Client: My target is a NifB/NifX family molybdenum-iron cluster-binding protein from Eubacteriales: MKICISSTMDKEGAIADKRFGRCPYYAIYDQATKDYHFIENEGLAEAHGAGLKAAQTMVDQGVQVVITGNVGPNALRVLDAGHIKTFAMKGNKVEDQIKYYQAGELKEITTPGAPHGGKGRNGFGHQR

My starting binder is this nanobody: EVQLVESGGGLVQPGGSLRLSCAASGFTFSDYLMYWVRQAPGKGLEWVATIRLDSGTKYYVDSVKGRFTISRDNAKKSLYLQMNSLRAEDTAVYYCARLGVSLGGDLHIATIFDYRGQGTLVTVSS

The two are predicted to dock like this:
């Protein structure tokens, strides 16, 4: 399974970037090999389609999970079409996101533009 | 250039079966997720099924789960949809698609599956 984390740098130890569409790099983690592969955000050259190009790239890379802070409505629609689940990052290190994801500690982003970092489905119910 | 050519549609009775095929060219087929989408008369496009590039994971809209099977042959650059237990509501033009996003305006299913063929008509009727 391949996991994408929006990143400020193209190396391990990077600080995660909260912006899915405007981060300079994507860290692509392969769970089978436990290796990172970094790609540049080509969408930064786009005036208003950066998040769309980024989402298309994640689909084309065979990514199944995106970990980020913010995602626009059109980018989220493309990620959904690619069957990519999107999660809100926790803390600020790229390498820590894999641990949080594997532990089930990240909250799913189901609405565009606003990560639900402490509030989403943890708000409450009393059931389930 | 990306080209997708669907075939295998036809007239079938309820409960019958059909197998759709799609021939792909102009891109590295094995590197892309592939999709079936359909358009019923007077309706918009509906996503039907997805298959991942390695033929492992498959996704279906709830209304076709257990009846339809998506498959691919990367060596032949071909996509398939086996449709069993067909119902009248499955009547539609079926399109083989690859994700391709046009910039601008609001996105919807017709604009995120910009790479699709001419379609093949499936009619399920008594």
């Amino acid at each position: 399974m391949k996991i994408c984390i929006s990143s400020t740098m193209d190396k391990e130890g990077a600080i995660a970037d909260k912006r899915f569409g405007r981060c300079p790099y994507y860290a692509i983690y392969d769970q089978a090999t436990k290796d990172y592969h970094f790609i540049e955000n080509e969408g930064l050259a786009e005036a208003h389609g950066a998040g769309l190009k980024a989402a298309q790239t994640m689909v084309d890379q065979g990514v199944q999970v995106v970990i980020t802070g913010n995602v626009g409505p059109n980018a989220l629609r493309v990620l959904d079409a690619g069957h990519i689940k999107t999660f809100a990052m926790k803390g600020n290190k790229v390498e820590d996101q894999i641990k949080y994801y594997q532990a089930g500690e990240l909250k799913e982003i189901t609405t565009p533009g606003a990560p639900h970092g402490g509030k989403g489905r943890n708000g409450f119910g009393h059931q389930r | 250039e990306v080209q997708l050519v669907e075939s295998g549609g036809g007239l079938v009775q309820p409960g019958g079966s059909l197998r759709l095929s799609c021939a792909a060219s102009g891109f590295t087929f094995s590197d892309y997720l592939m999709y079936w989408v359909r358009q019923a008369p007077g309706k918009g496009l509906e996503w039907v099924a997805t298959i991942r590039l390695d033929s492992g994971t498959k996704y279906y809209v709830d209304s076709v789960k257990g009846r339809f099977t998506i498959s691919r042959d990367n060596a032949k650059k071909s996509l398939y949809l086996q449709m069993n237990s067909l119902r009248a509501e499955d009547t539609a033009v079926y399109y083989c698609a690859r994700l391709g996003v046009s910039l601008g305006g609001d996105l919807h299913i017709a604009t995120i599956f910009d790479y699709r063929g001419q379609g093949t008509l499936v009619t399920v009727s008594s």

Where does it sit?

Consultant: On a mostly helical patch. Numbering each chain sequentially, the binder's CDR3 residues L99, V101, L103 and L107 cover target L52, V59, N74, R77 and V78. In CDR1, L33 and Y35 meet target G82 and A81. Framework W47 and CDR2 residues T50 and Y59 surround target H83, while CDR2's R52 reaches target G62 and Q64. All structures and outcomes here are computed, not measured.

Client: Is the R52→K + L103→P variant a stronger or weaker binder than the start?

Consultant: Weaker, by prediction. R52 hydrogen-bonds to the target's G62 backbone, and L103 rests on target L52. The variant cannot be placed reliably, so lysine's shorter reach and proline's rigidity are only possible causes.

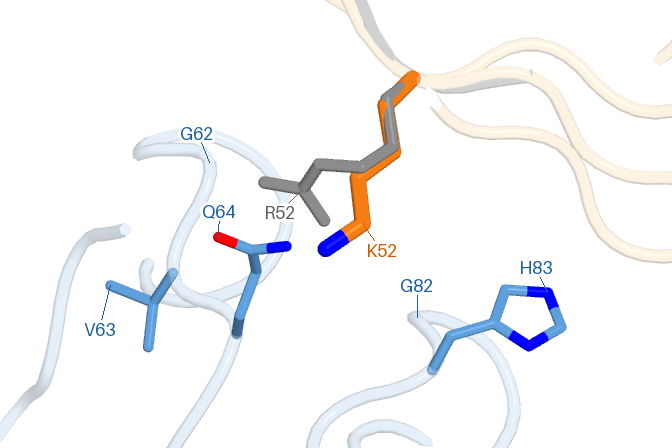
R52→K laid onto the earlier pose near target G62 and Q64, with the old side chain gray, the new one orange and target residues blue. Dashes in these pictures mark polar contacts in a single prediction; the text counts only contacts that most of the models share.

Client: Any binding benefit from L33→Q + L53→Q?

Consultant: Yes, a predicted benefit, and both edits carry forward. L33 merely lies against target G82, whereas Q33 hydrogen-bonds to its backbone. In CDR2, L53 has no stable partner, but Q53 bonds to the target's V59 backbone. Amides seem to suit this exposed backbone, though either edit could supply the gain.

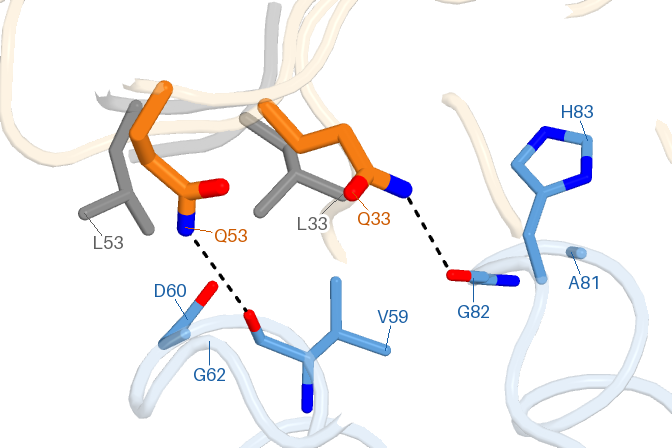
L33→Q + L53→Q with target V59 and G82.

Client: Does R52→N + L107→T hurt binding?

Consultant: Yes, it hurts predicted binding. N52 loses arginine's hold on target G62 and Q64. L107 covers target L52, N74 and R77, while T107 only grazes N74. The binder shifts, bringing its I109 against target L52 and N74, but loses contacts with target D60 and Q56. Both replacements may be too short.

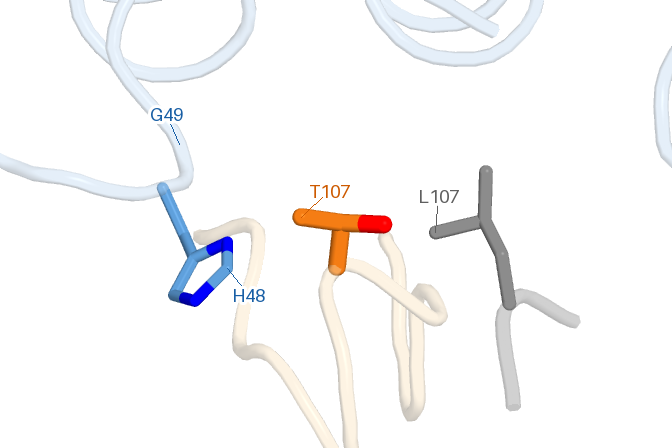
L107→T, with the old binder laid onto the new pose, and target H48 and G49.

Client: Can Y35→N + L107→F out-bind the best design so far?

Consultant: No, it is predicted to fall far short, with no dependable pose. Asparagine may not reach the target's A81 backbone, where Y35 hydrogen-bonds, and phenylalanine may crowd leucine's place by target N74 and R77.

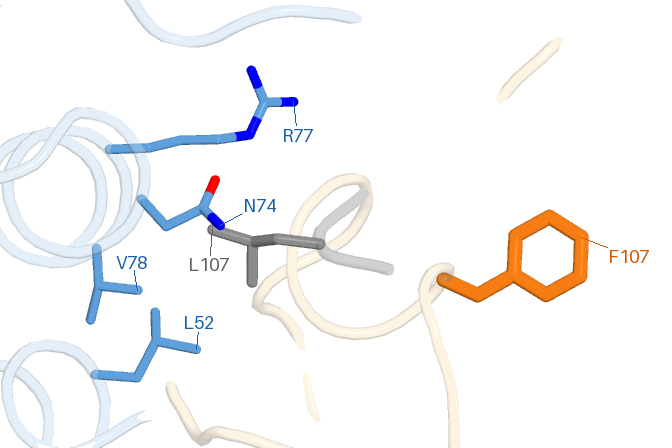
L107→F laid onto the earlier pose, with target L52, N74 and R77.

Client: Is Y35→R + L99→I stronger or weaker?

Consultant: Far weaker in the model, and its placement is uncertain. Arginine may fail to reproduce Y35's bond to target A81. Isoleucine branches nearer the backbone, which might spoil L99's fit against target Q56, V59, V78 and A81.

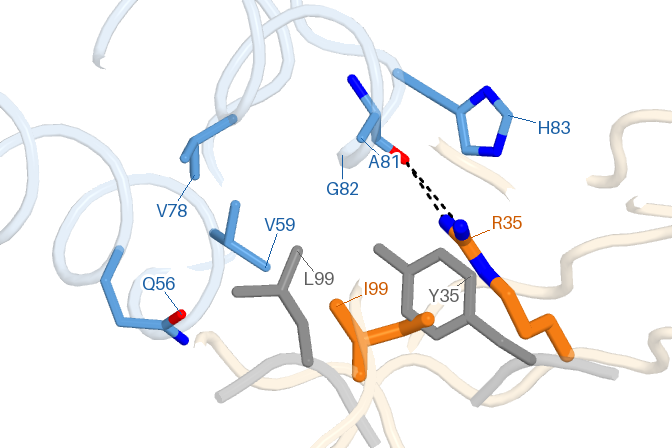
Y35→R + L99→I with target Q56, V59, V78 and A81.

Client: Is anything gained from R52→W + I109→L?

Consultant: Nothing. The pair is a large predicted liability, leaving no trustworthy pose. CDR3's I109 only brushes target R77, so I suspect the bulky tryptophan replacing R52 at target G62 and Q64, but the effects aren't separated.

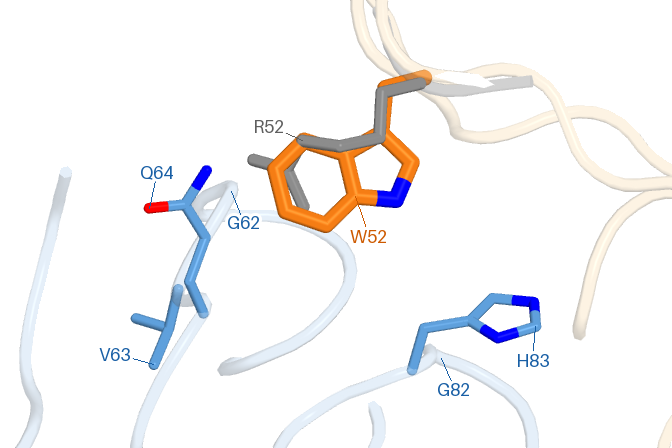
R52→W with target G62, V63 and Q64.

Client: Does R52→S + L107→F harm binding?

Consultant: Yes, the computed harm is large. The new contacts can't be read with confidence. Serine is probably too short for R52's bond to target G62, and a rigid ring may fit poorly where L107 meets target N74 and R77.

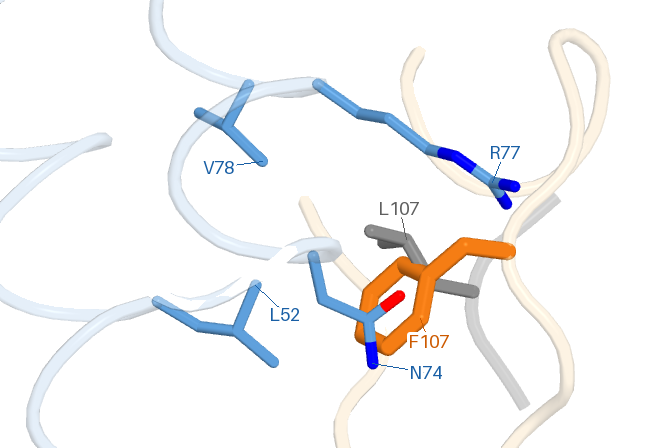
L107→F with target L52, N74, R77 and V78.

Client: Can L99→F + I112→L beat the best design so far?

Consultant: No, its predicted binding falls short. F99 keeps leucine's partners and adds target G82, while CDR3 position 112 stays peripheral. Binder R52 gains a bond to the target's V63 backbone, but binder Y32, V101 and L107 lose target D60, L52 and R77, respectively. Extra central bulk may unsettle the surrounding fit.

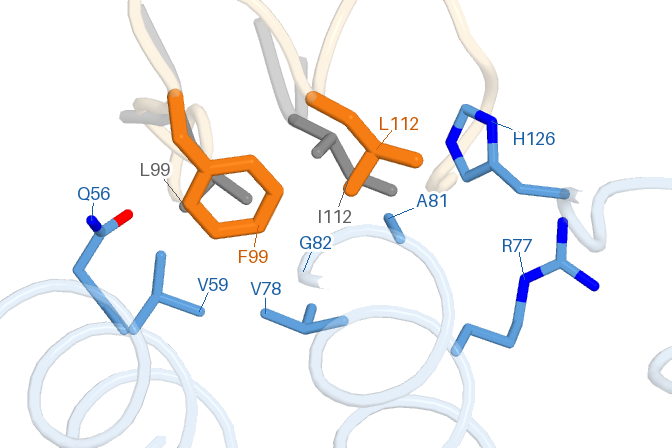
L99→F + I112→L with target V59, V78, A81 and G82.

Client: Does R52→S + Y59→N come out stronger or weaker?

Consultant: Much weaker, as modelled, with no convincing pose. R52 reaches target G62 and Q64, and binder Y59 flanks target H83. Shrinking both plausibly removes support from the two target loops.

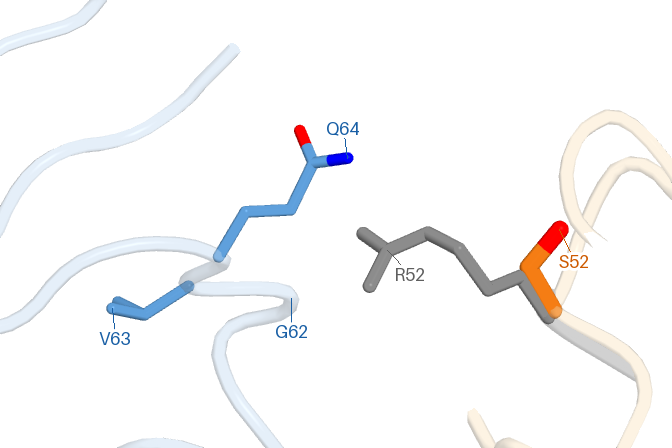
R52→S laid onto the earlier pose, with target G62, V63 and Q64.

Client: Any benefit from D114→H?

Consultant: Yes, predicted binding improves, making this the best design so far. Neither residue at this CDR3 position keeps contact with the target. Binder R52 now also nestles against target G62, so the effect may be indirect, but the contacts don't really explain it.

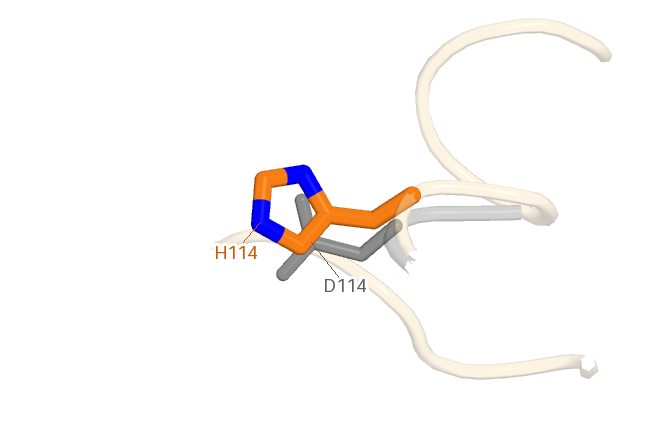
D114→H, with no target residue close enough to draw.

Client: Does D31→T + Y35→F hurt?

Consultant: Yes, binding is expected to suffer. CDR1 position 31 skims target D60 either way. F35 lacks the hydroxyl for bonding to the target's A81 backbone and only brushes A81 and H83. That loss is the likelier cause, despite binder L103 gaining contact with target L52.

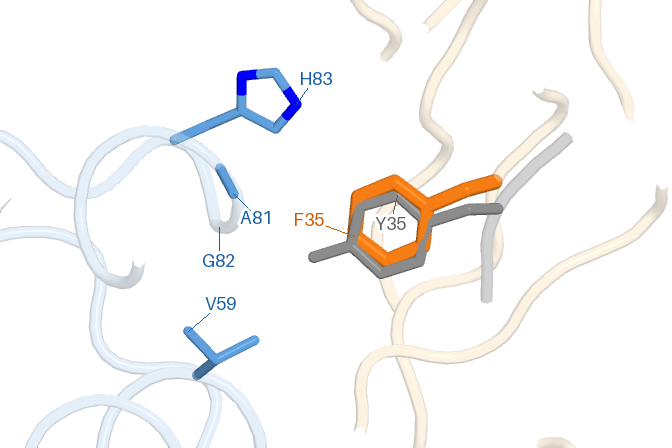
Y35→F with target A81 and H83.

Client: Can R52→K + I112→L out-bind the best design so far?

Consultant: No, it falls short in the prediction. Lysine trades arginine's bond to the target's G62 backbone for bonds to those of V63 and G82. Position 112 remains marginal, and binder L99 loses target Q56 and V78. The new bonds apparently don't repay the lost packing.

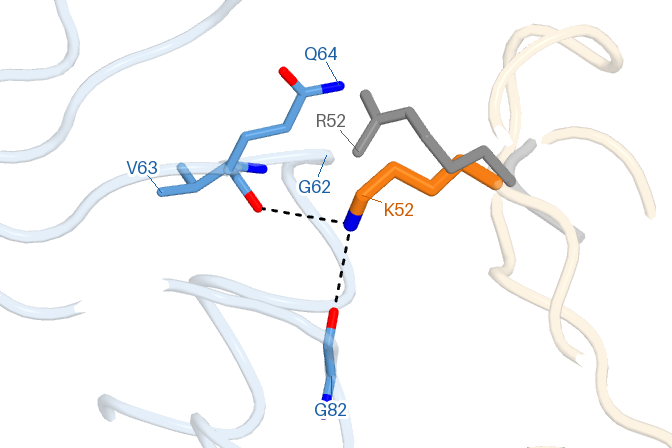
R52→K with target G62, V63, Q64 and G82.

Client: Is T50→W a stronger or weaker binder?

Consultant: Far weaker, by prediction. T50 sits against target H83 and hydrogen-bonds to it. Tryptophan yields no reliable pose, probably because the space beside that histidine cannot hold so large a ring.

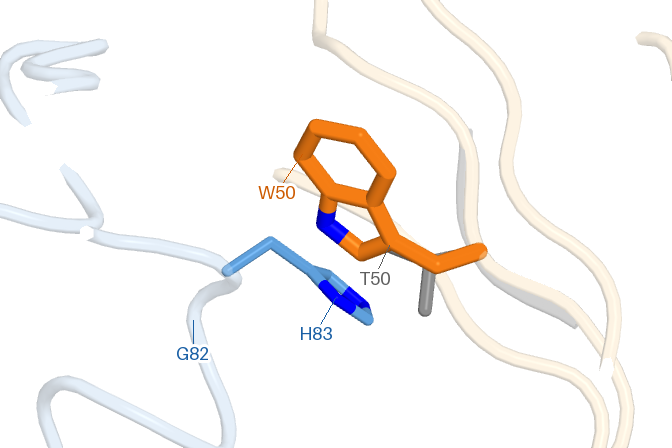
T50→W laid onto the earlier pose, with target G82 and H83.

Client: Does Q33→M + H108→T bring a benefit?

Consultant: No predicted benefit and no harm, so the pair isn't kept. M33 lies against target G82 without glutamine's hydrogen bond, and binder Q53 loses a bond to the target's D60 backbone. CDR3 position 108 has no lasting contact either way. Methionine's packing may offset the losses.

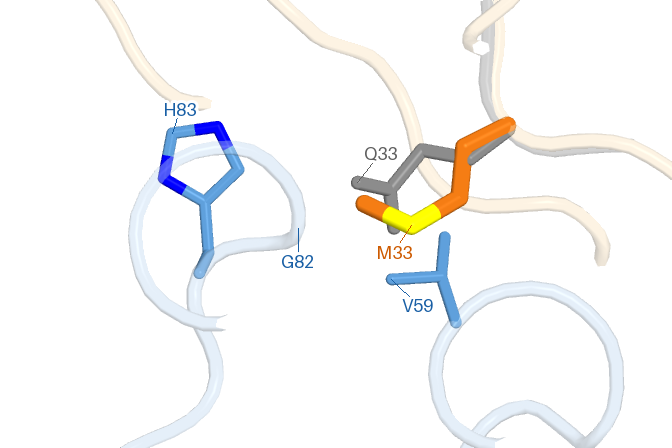
Q33→M, with the old binder laid onto the new pose, and target V59, G82 and H83.

Client: Is T50→L + H108→Y harmful?

Consultant: Yes, severely so in the model, and no clear pose emerges. H108 has no regular target partner, which points suspicion toward position 50. Leucine is larger than threonine, and its side chain cannot hydrogen-bond to target H83.

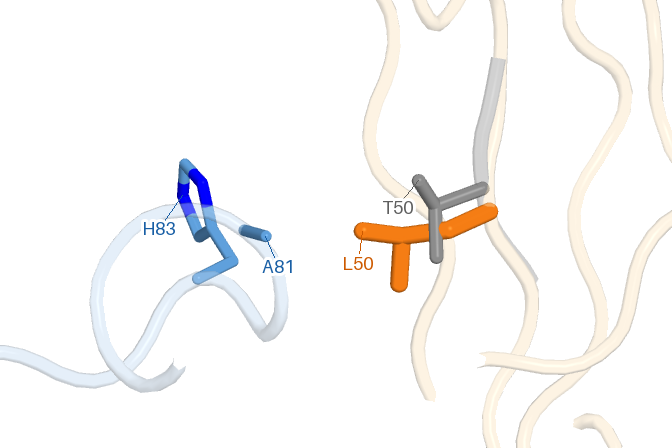
T50→L with target A81 and H83.

Client: Can T50→S + H108→T out-bind the best design so far?

Consultant: Yes, it is predicted to, and both edits are kept. S50 preserves threonine's packing and hydrogen bond with target H83, while position 108 still has no steady contact. A smaller hydroxyl side chain may fit more easily, but the unchanged contacts don't show which edit helps.

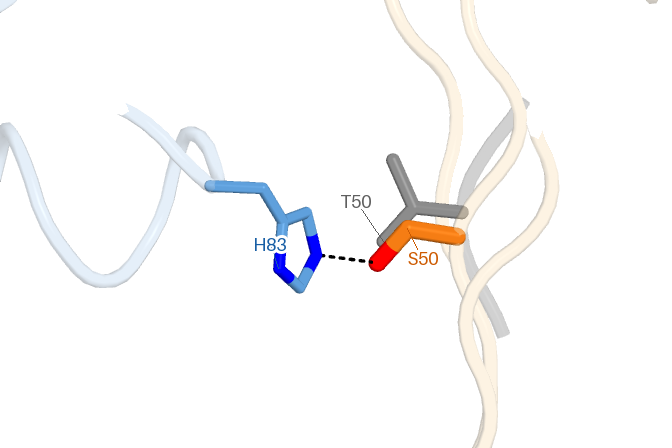
T50→S with target H83.

Client: Is R52→W + L99→F stronger or weaker?

Consultant: Its computed binding is far weaker. In the best design so far, R52 bonds to the target's H83 backbone; W52 only leans on target G62 and Q64. F99 again adds target G82, and CDR3 gains other packing, but binder Y32 loses target D60 and binder Q53 loses its bond to target V59. Added bulk seems a poor substitute for those interactions.

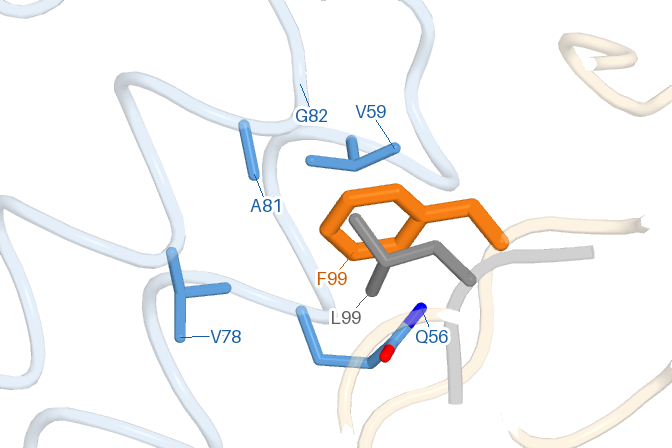
L99→F with target Q56, V59, V78, A81 and G82.

Client: Any binding benefit from Q33→I + Q53→K?

Consultant: None. It's a major predicted liability. The glutamines' bonds to the target's G82 and V59 backbones vanish. I33 only grazes those residues, K53 hardly meets target D60 despite their opposite charges, and binder Y32 loses its contact there. Giving up both bonds probably matters.

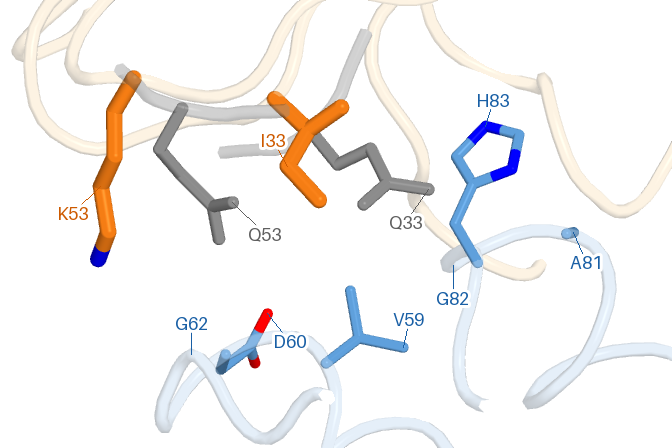
Q33→I + Q53→K with target V59, D60 and G82.

Client: Which design is best overall?

Consultant: The one carrying L33→Q + T50→S + L53→Q + H108→T + D114→H: EVQLVESGGGLVQPGGSLRLSCAASGFTFSDYQMYWVRQAPGKGLEWVASIRQDSGTKYYVDSVKGRFTISRDNAKKSLYLQMNSLRAEDTAVYYCARLGVSLGGDLTIATIFHYRGQGTLVTVSS

Its predicted binding is far better than the start's, with moderate confidence in the modelled interface.

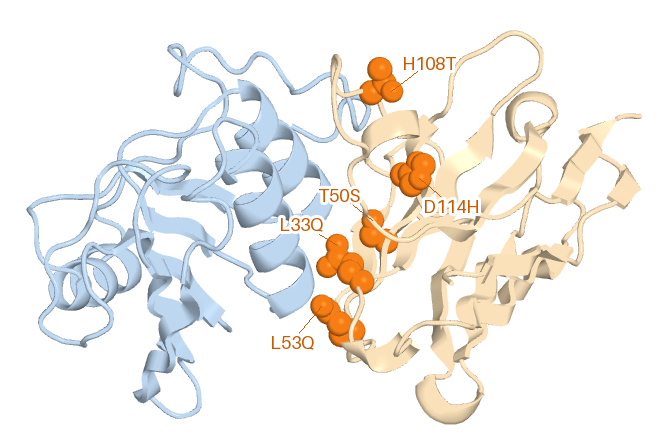
The final complex, with the target pale blue, the binder pale orange and side chains that differ from the start as orange spheres.

Client: What does this target want from a binder?

Consultant: The predictions favor side chains that hydrogen-bond to its backbone: binder Q33 to target G82, Y35 to A81, Q53 to V59, and R52 to H83 or G62. Methionine appears tolerable at 33. Every variant replacing R52 or Y35 fares worse, though always alongside another edit.

At target H83, they favor a small hydroxyl residue at binder position 50, with aromatic W47 and Y59 alongside. Across the helices, they favor medium aliphatic side chains: binder L99 against target Q56, V59, V78 and A81, V101 against target V78, and L107 against target N74 and R77. Binder Y32 on target D60 is also worth preserving, as several poorer variants lose it. Binder H114 is favored for unclear reasons, and T108 has no demonstrated benefit of its own.

They argue against bulk at binder position 50 and, less certainly because the edits are paired, against phenylalanine at 99 or 107, removing Y35's hydroxyl, or replacing Q33 and Q53 together.